Client: The target is bacterial methylmalonyl-CoA epimerase, with this sequence: MIKKINHVGVAVKDLDKAVSLFENAFGAKVIFRKVFEDQKLESAMVSMGENRFELSQTIDPDGVMGKFIENRGEGIHHVSLQVEDMEKAIAHFENQGLKVVGKGTVGSGGNKICFLHPKDIFGVLIEIIEPAKG

The starting minibinder is: SEKEKYEKEFDELIAKIKEAKEDDDDDDDDAYYYYVIYVRLFLHAYDGAKEYLTEEELEKYEKRL

The two are predicted to dock like this:
Amino acid sequence: MIKKINHVGVAVKDLDKAVSLFENAFGAKVIFRKVFEDQKLESAMVSMGENRFELSQTIDPDGVMGKFIENRGEGIHHVSLQVEDMEKAIAHFENQGLKVVGKGTVGSGGNKICFLHPKDIFGVLIEIIEPAKG
Amino acid sequence: SEKEKYEKEFDELIAKIKEAKEDDDDDDDDAYYYYVIYVRLFLHAYDGAKEYLTEEELEKYEKRL
Repeated sequence: MIKKINHVGVAVKDLDKAVSLFENAFGAKVIFRKVFEDQKLESAMVSMGENRFELSQTIDPDGVMGKFIENRGEGIHHVSLQVEDMEKAIAHFENQGLKVVGKGTVGSGGNKICFLHPKDIFGVLIEIIEPAKG
Repeated sequence: SEKEKYEKEFDELIAKIKEAKEDDDDDDDDAYYYYVIYVRLFLHAYDGAKEYLTEEELEKYEKRL
């Protein structure tokens, strides 16, 4: 059911410093960066071999990353798990008593996305992704 | 159409984000996580919608947050 970890999401206070650290310490390479100006959020996807980390910064203390950092500090924000079949995965997760949020969301390149609410998973925010096959 | 599907989803996600943002003021981890999830879904949908909506149209949805 789960194929692999797609990426690990990390909340940081200073994205440029975080990218530099990952590049210099771990040999990470930036795959892409993107900015959501109205949410005051910037993210960088970096790779180290087959492993990917999504490093994200916001300057808005009331935004998604600002509240995380204020309450929890910098660190792992979420883990993205890759599945082969989203519909089968959702049925299984719900049968296990997990709360699935965002059924039907389609992201970049046709990737299917949903989340598992962390309340029943020890506080771990899990993203589920089925990559587009094309 | 795919454009209409994304536009409907944006309307729904924006409403959910605003509702969750009000609840998140209580330091309730449950409400906080819903806010976080819906924002992440919006950002994913934003990226997916780039094939079907113009940057100007996408920015209008983003500004409604």

Consultant: The structures and effects discussed here are a model's predictions, plausible but untested by experiment.

Client: The first round changes binder Glu9 to Tyr and Leu43 to Lys. What happens?

Consultant: The variant is expected to be a stronger binder, and it becomes the template, the best design so far. In the first helix, Tyr9 hydrogen-bonds to and rests on target Thr105, as Glu9 does. In the second, Lys43 takes over leucine's contact with target Phe36. Such similar contacts leave the gain unexplained.

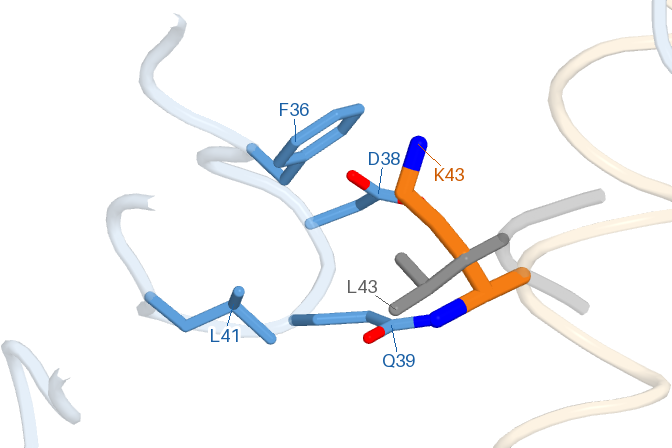
Leu43 to Lys near target Phe36, Asp38 and Gln39, with the old side chain gray, the new one orange and target residues blue. These views use one predicted model apiece and draw its polar contacts as dashes; the description keeps to bonds found in a majority of the models.

Client: What about His44 to Met with Glu62 to Lys?

Consultant: The calculation disfavors them. Binder His44 lies against target Ile113 and hydrogen-bonds to Glu127. Methionine adds contact with Phe115 but gives up that bond, a plausible cost. Position 62, in the binder's third helix, touches target Asp38 either way.

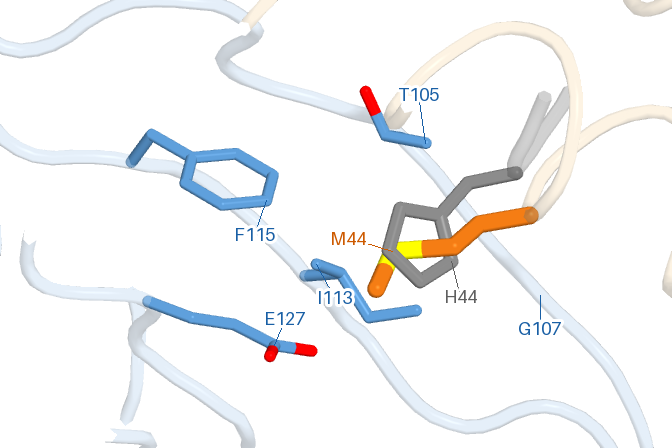
His44 to Met beside target Ile113, Phe115 and Glu127.

Client: And Tyr46 to Arg with Asp47 to Asn?

Consultant: Predicted binding is about the same, so the template stays. Binder Tyr46 has no lasting contact here, and arginine only grazes target Asp38. Asn47 loosens aspartate's contact with target Ser108. Little seems to depend on either in this template.

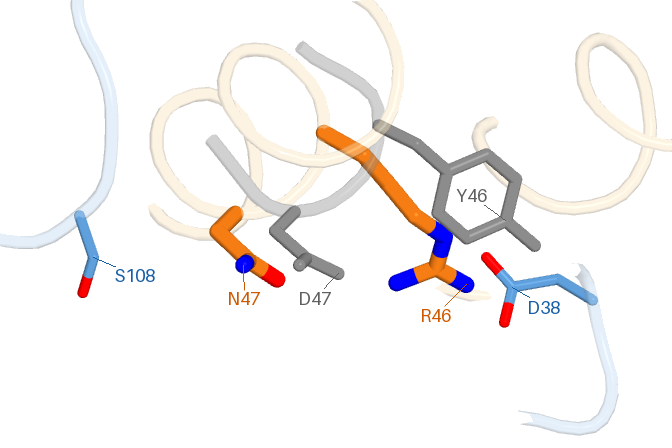
Asp47 to Asn and Tyr46 to Arg near target Asp38 and Ser108.

Client: How do Arg40 to Met and Leu41 to Ala fare?

Consultant: The calculation is essentially indifferent, and neither is kept. Binder Arg40 leans on target Phe115, while methionine also reaches His78 and Leu125. Shrinking Leu41, however, gives up target Val101, Gly102 and Phe115, leaving only Thr105. The gains and losses may cancel.

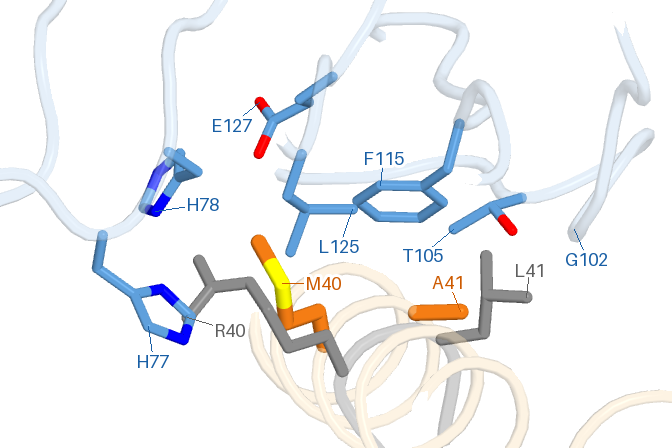
Arg40 to Met and Leu41 to Ala near target His78, Thr105, Phe115 and Leu125.

Client: Next come Tyr32 to Asp, Ile37 to His, Tyr38 to Phe and His44 to Ser.

Consultant: This is expected to be a far weaker binder, and the model cannot place it reliably. In the template, Ile37 nestles among target Val101, Phe115, His117 and Leu125, while Tyr32 touches Phe68 and Tyr38 touches Val101. Polar replacements at 32 and 37 may suit those greasy surfaces poorly, and serine is probably too short to reach target Glu127. The blame cannot be divided.

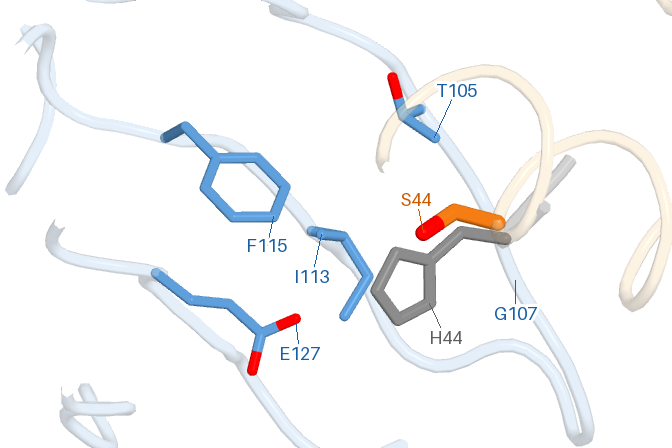
His44 to Ser near target Ile113 and Glu127, with the variant overlaid on the template's pose.

Client: What follows from Asp29 to Trp, Tyr32 to Ile, Ile37 to Tyr and Gly48 to Gln?

Consultant: They are heavily disfavored, leaving no dependable binding arrangement. Tryptophan cannot keep binder Asp29's salt bridge to target Arg72, and Ile32 lacks the ring that meets Phe68. Tyrosine could crowd Ile37's site, and glutamine adds bulk where Gly48 skims target Val106 to Ser108. Any of these might contribute.

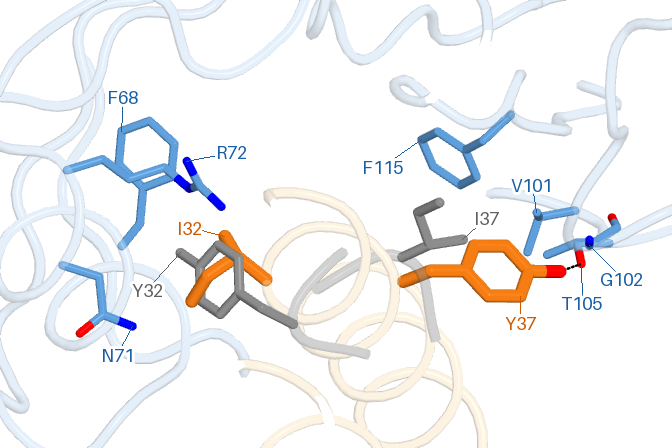
Ile37 to Tyr and Tyr32 to Ile near target Phe68, Val101 and Phe115.

Client: Suppose Val39 to Asn and Ala45 to Ser accompany Arg40 to Met and Leu41 to Ala.

Consultant: A stronger binder is expected, and all four enter the template. Binder Val39 only brushes target Gln39, whereas Asn39 forms a backbone hydrogen bond with it and touches Val64. Met40 sits against target His77, His78 and Phe115, while Ala41 and Ser45 make only faint contact around Thr105. Binder Tyr9 also gains a hydrogen bond to target Gly102's backbone. Since the pair at 40 and 41 is neutral alone, Asn39, Ser45 or both appear to make the difference.

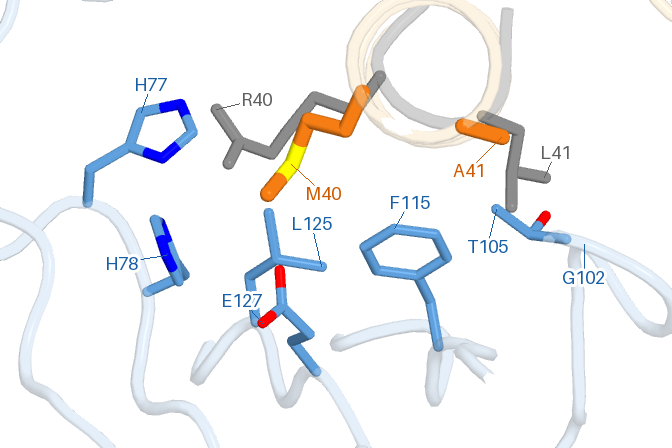
Arg40 to Met and Leu41 to Ala near target His77, His78, Thr105 and Phe115.

Client: What about Tyr32 to Phe with Gly48 to Asp?

Consultant: The calculation strongly disfavors the pair and finds no trustworthy placement. Binder Tyr32 now only skirts target Lys67, Phe68 and Asn71, so losing its hydroxyl looks mild. Putting a charged side chain at Gly48, close to target Val106 to Ser108, seems likelier to be disruptive, though this round cannot separate them.

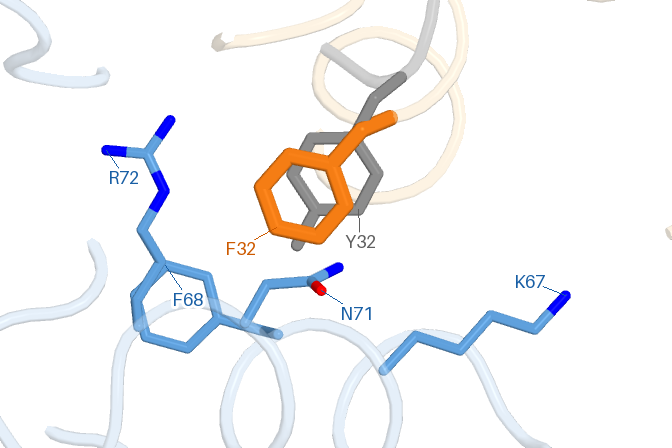
Tyr32 to Phe beside target Lys67, Phe68 and Asn71.

Client: And Tyr9 to Glu with Lys43 to Leu, restoring the original residues?

Consultant: A much weaker binder is expected, with no reliable fit to the target. In this template, Tyr9 hydrogen-bonds to target Thr105 and the backbone of Gly102 and Lys103. Binder Lys43 touches target Phe36 and Gln39 and forms a salt bridge with Glu54, as Arg40 does in the starting design. With Met40 in place, Leu43 leaves neither position able to pair with that acid, which may explain part of the loss.

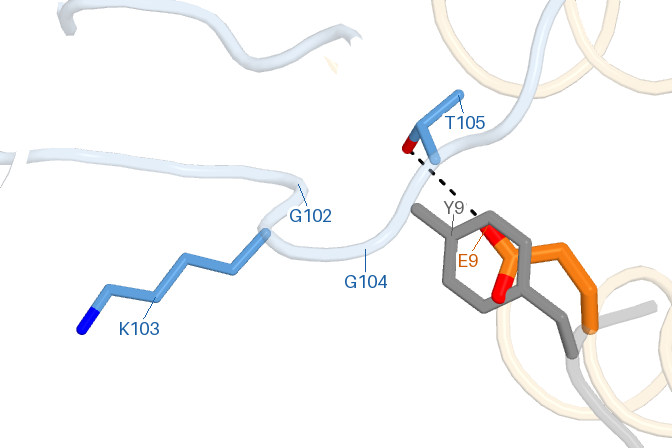
Tyr9 to Glu beside target Gly102, Lys103, Gly104 and Thr105.

Client: How does the design take Ile37 to Tyr and Ser45 to Ala?

Consultant: It is sharply disfavored, and the binder shifts position. Tyr37 keeps target Val101 and Phe115 but leaves His117 and Leu125, reaching Ile113 and the backbone of Gly104 instead. Binder Tyr6 and Tyr9 lose their hydrogen bonds to target Val106 and Gly102. Position 45 has little contact either way, so the bulky ring is the likelier cause.

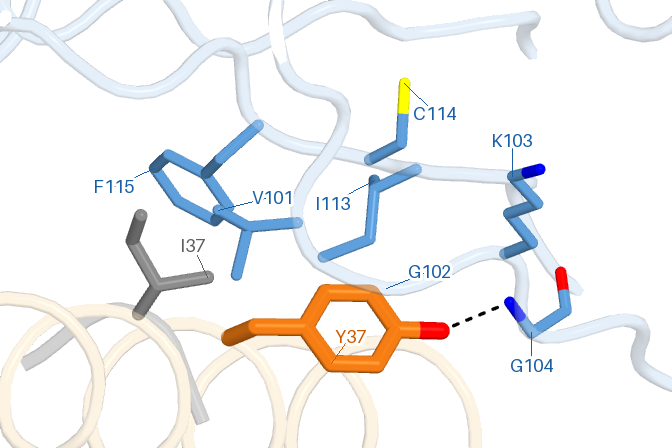
Ile37 to Tyr among target Val101, Gly104, Ile113 and Phe115.

Client: What do Tyr34 to Glu and Tyr38 to Leu do?

Consultant: They are expected to make a far weaker binder. Glu34 gains a salt bridge to target Lys99 but abandons tyrosine's contacts with Val101 and His117. Leu38 still touches Val101, while binder Asp30 loses a hydrogen bond to His117. An exposed charge pair appears a poor trade for aromatic cover.

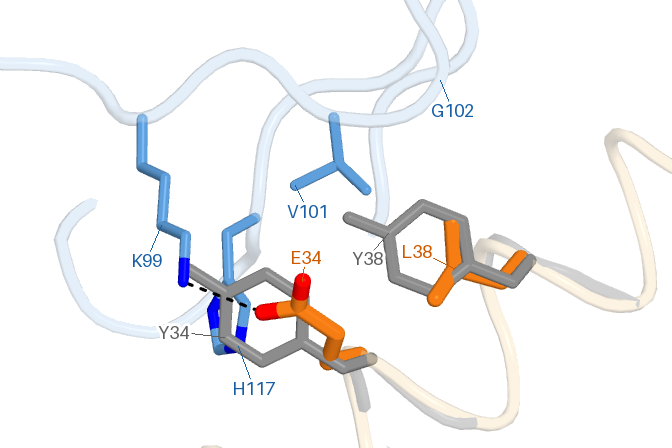
Tyr34 to Glu and Tyr38 to Leu near target Lys99, Val101 and His117.

Client: And Asp30 to Gln with Tyr34 to Arg?

Consultant: These are strongly disfavored, and the binder's position becomes uncertain. Both replace residues that hold target His117, Asp30 through hydrogen bonds and Tyr34 with its ring. Arginine may also be repelled by target Lys99, though losing the ring would fit the glutamate result too.

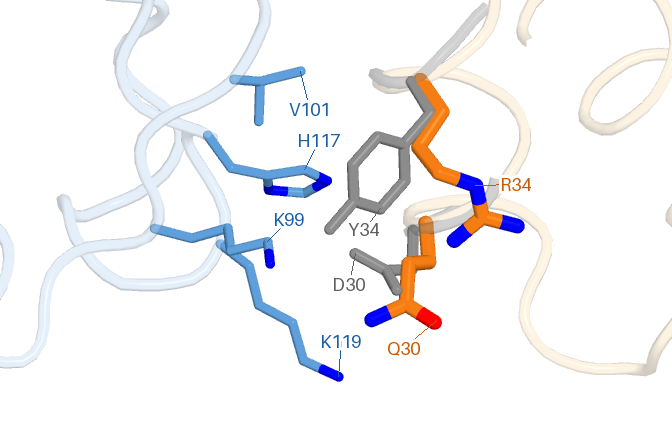
Asp30 to Gln and Tyr34 to Arg near target Lys99, Val101 and His117, with the variant overlaid on the template's pose.

Client: Consider Tyr33 to Leu, Met40 to Lys, Phe42 to Tyr and Asp47 to Ala.

Consultant: The expectation is a much weaker binder. Leu33 keeps target His117 and Pro118 but loses tyrosine's hydrogen bond to Arg72. Ala47 drops the salt bridge that Asp47 makes to target Lys34 in this template. Lys40 pairs with target Glu127, but binder His44 loses its bond there, as does Asp30 with His117. Position 42 stays marginal. The lost polar contacts together probably outweigh the new charge pair.

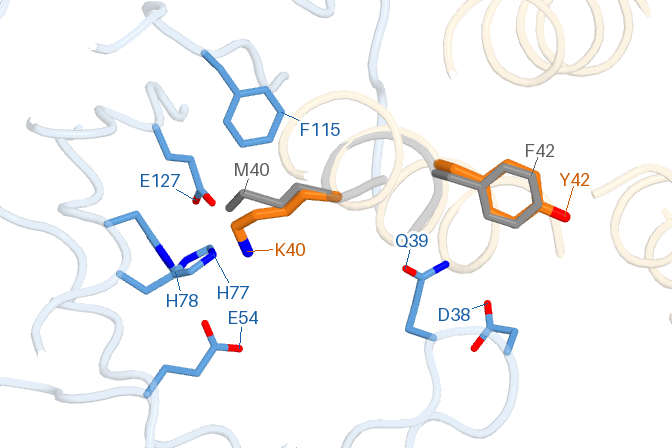
Met40 to Lys and Phe42 to Tyr near target Asp38, His78, Phe115 and Glu127.

Client: What about Tyr32 to Phe with Asp47 to Glu?

Consultant: The calculation favors this pair, and it joins the template. Phe32 settles against target Lys67, Phe68 and Asn71, which tyrosine only grazes. The longer Glu47 keeps the salt bridge to target Lys34 and reaches Phe36, despite nearing the like charge of Asp38. Either could supply the gain. Since Phe32 is tolerated here, Gly48 to Asp probably explains the earlier loss.

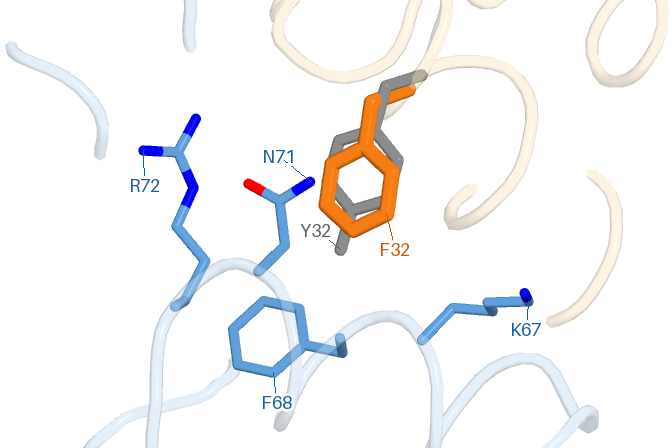
Tyr32 to Phe near target Lys67, Phe68, Asn71 and Arg72.

Client: Next are Ile37 to Lys, Tyr38 to Phe, Met40 to Lys and Glu62 to Lys.

Consultant: A far weaker binder is expected, and no convincing complex emerges. Lysines at 37 and 40 would bring charge to the largely nonpolar patch around target Phe115. Lys62 would turn a salt bridge with target Lys40 into repulsion, though it could ease the like-charge contact with Glu37. Phe38 keeps a ring for target Val101, and its own effect is unknown.

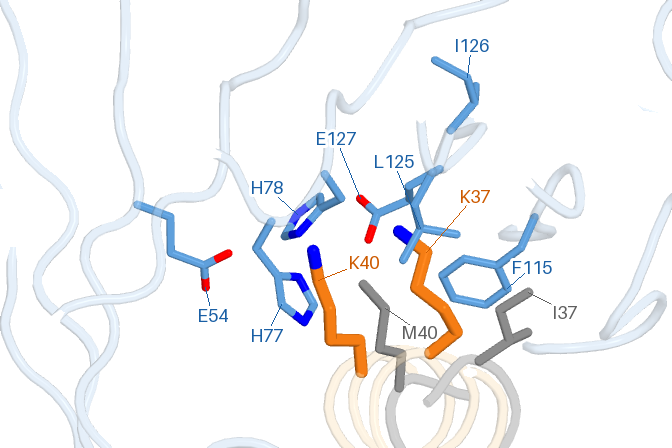
Ile37 to Lys and Met40 to Lys near target His78, Phe115 and Leu125, with the variant overlaid on the template's pose.

Client: And Asp27 to Glu, Phe32 to Met, Tyr38 to Gln and Ser45 to Ala?

Consultant: The calculation disfavors them by a wide margin. Met32 keeps target Lys67 but loses Phe68 and Asn71, and Gln38 scarcely reaches Val101. Binder Asn39 also loses its hold on target Gln39. Loop position 27 makes no lasting contact and position 45 very little, so removing the rings seems the likeliest cause.

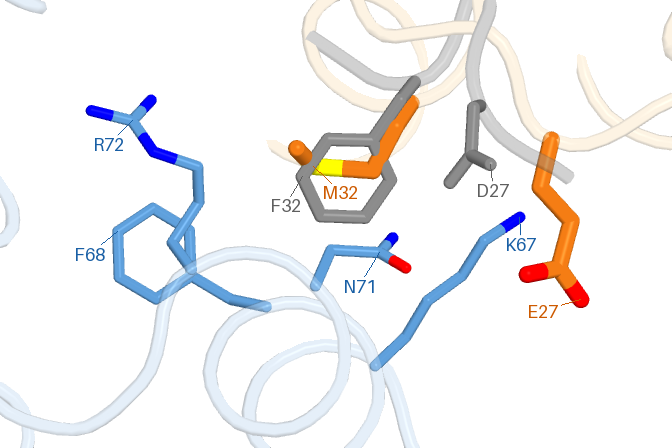
Phe32 to Met and Asp27 to Glu, shown with target Lys67, Phe68 and Asn71.

Client: Which design comes out best overall?

Consultant: The template from round fourteen, which is expected to be a far stronger binder than the start and has a confidently modelled interface. It carries Tyr9, Phe32, Asn39, Met40, Ala41, Lys43, Ser45 and Glu47: SEKEKYEKYFDELIAKIKEAKEDDDDDDDDAFYYYVIYNMAFKHSYEGAKEYLTEEELEKYEKRL

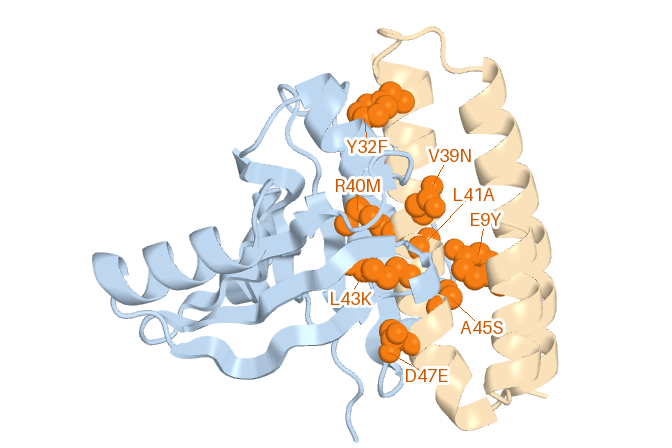
The final complex, with the target pale blue, the binder pale orange and side chains that differ from the start as orange spheres.

Client: So what does this target want from a binder?

Consultant: The predictions favor a second helix with a nonpolar center: compact Ile37 against target Val101, Phe115, His117 and Leu125, and Met40 against His77, His78 and Phe115. Rings flank it, with binder Phe32 on target Phe68, Tyr33 on His117 and Pro118, and Tyr34 and Tyr38 on Val101.

They also favor polar partners around that center. Binder Asp29 pairs with target Arg72, Asp30 with His117, Asn39 with Gln39, Lys43 with Glu54, His44 with Glu127 and Glu47 with Lys34. From the first helix, Tyr6 and Tyr9 hydrogen-bond along target Gly102 to Val106.

The calculation disfavors variants with bulky or polar residues at binder position 37, lysine at 40 or 62, larger side chains at Gly48, or the flanking rings removed. Because every round combines substitutions, these preferences for single positions remain inferences.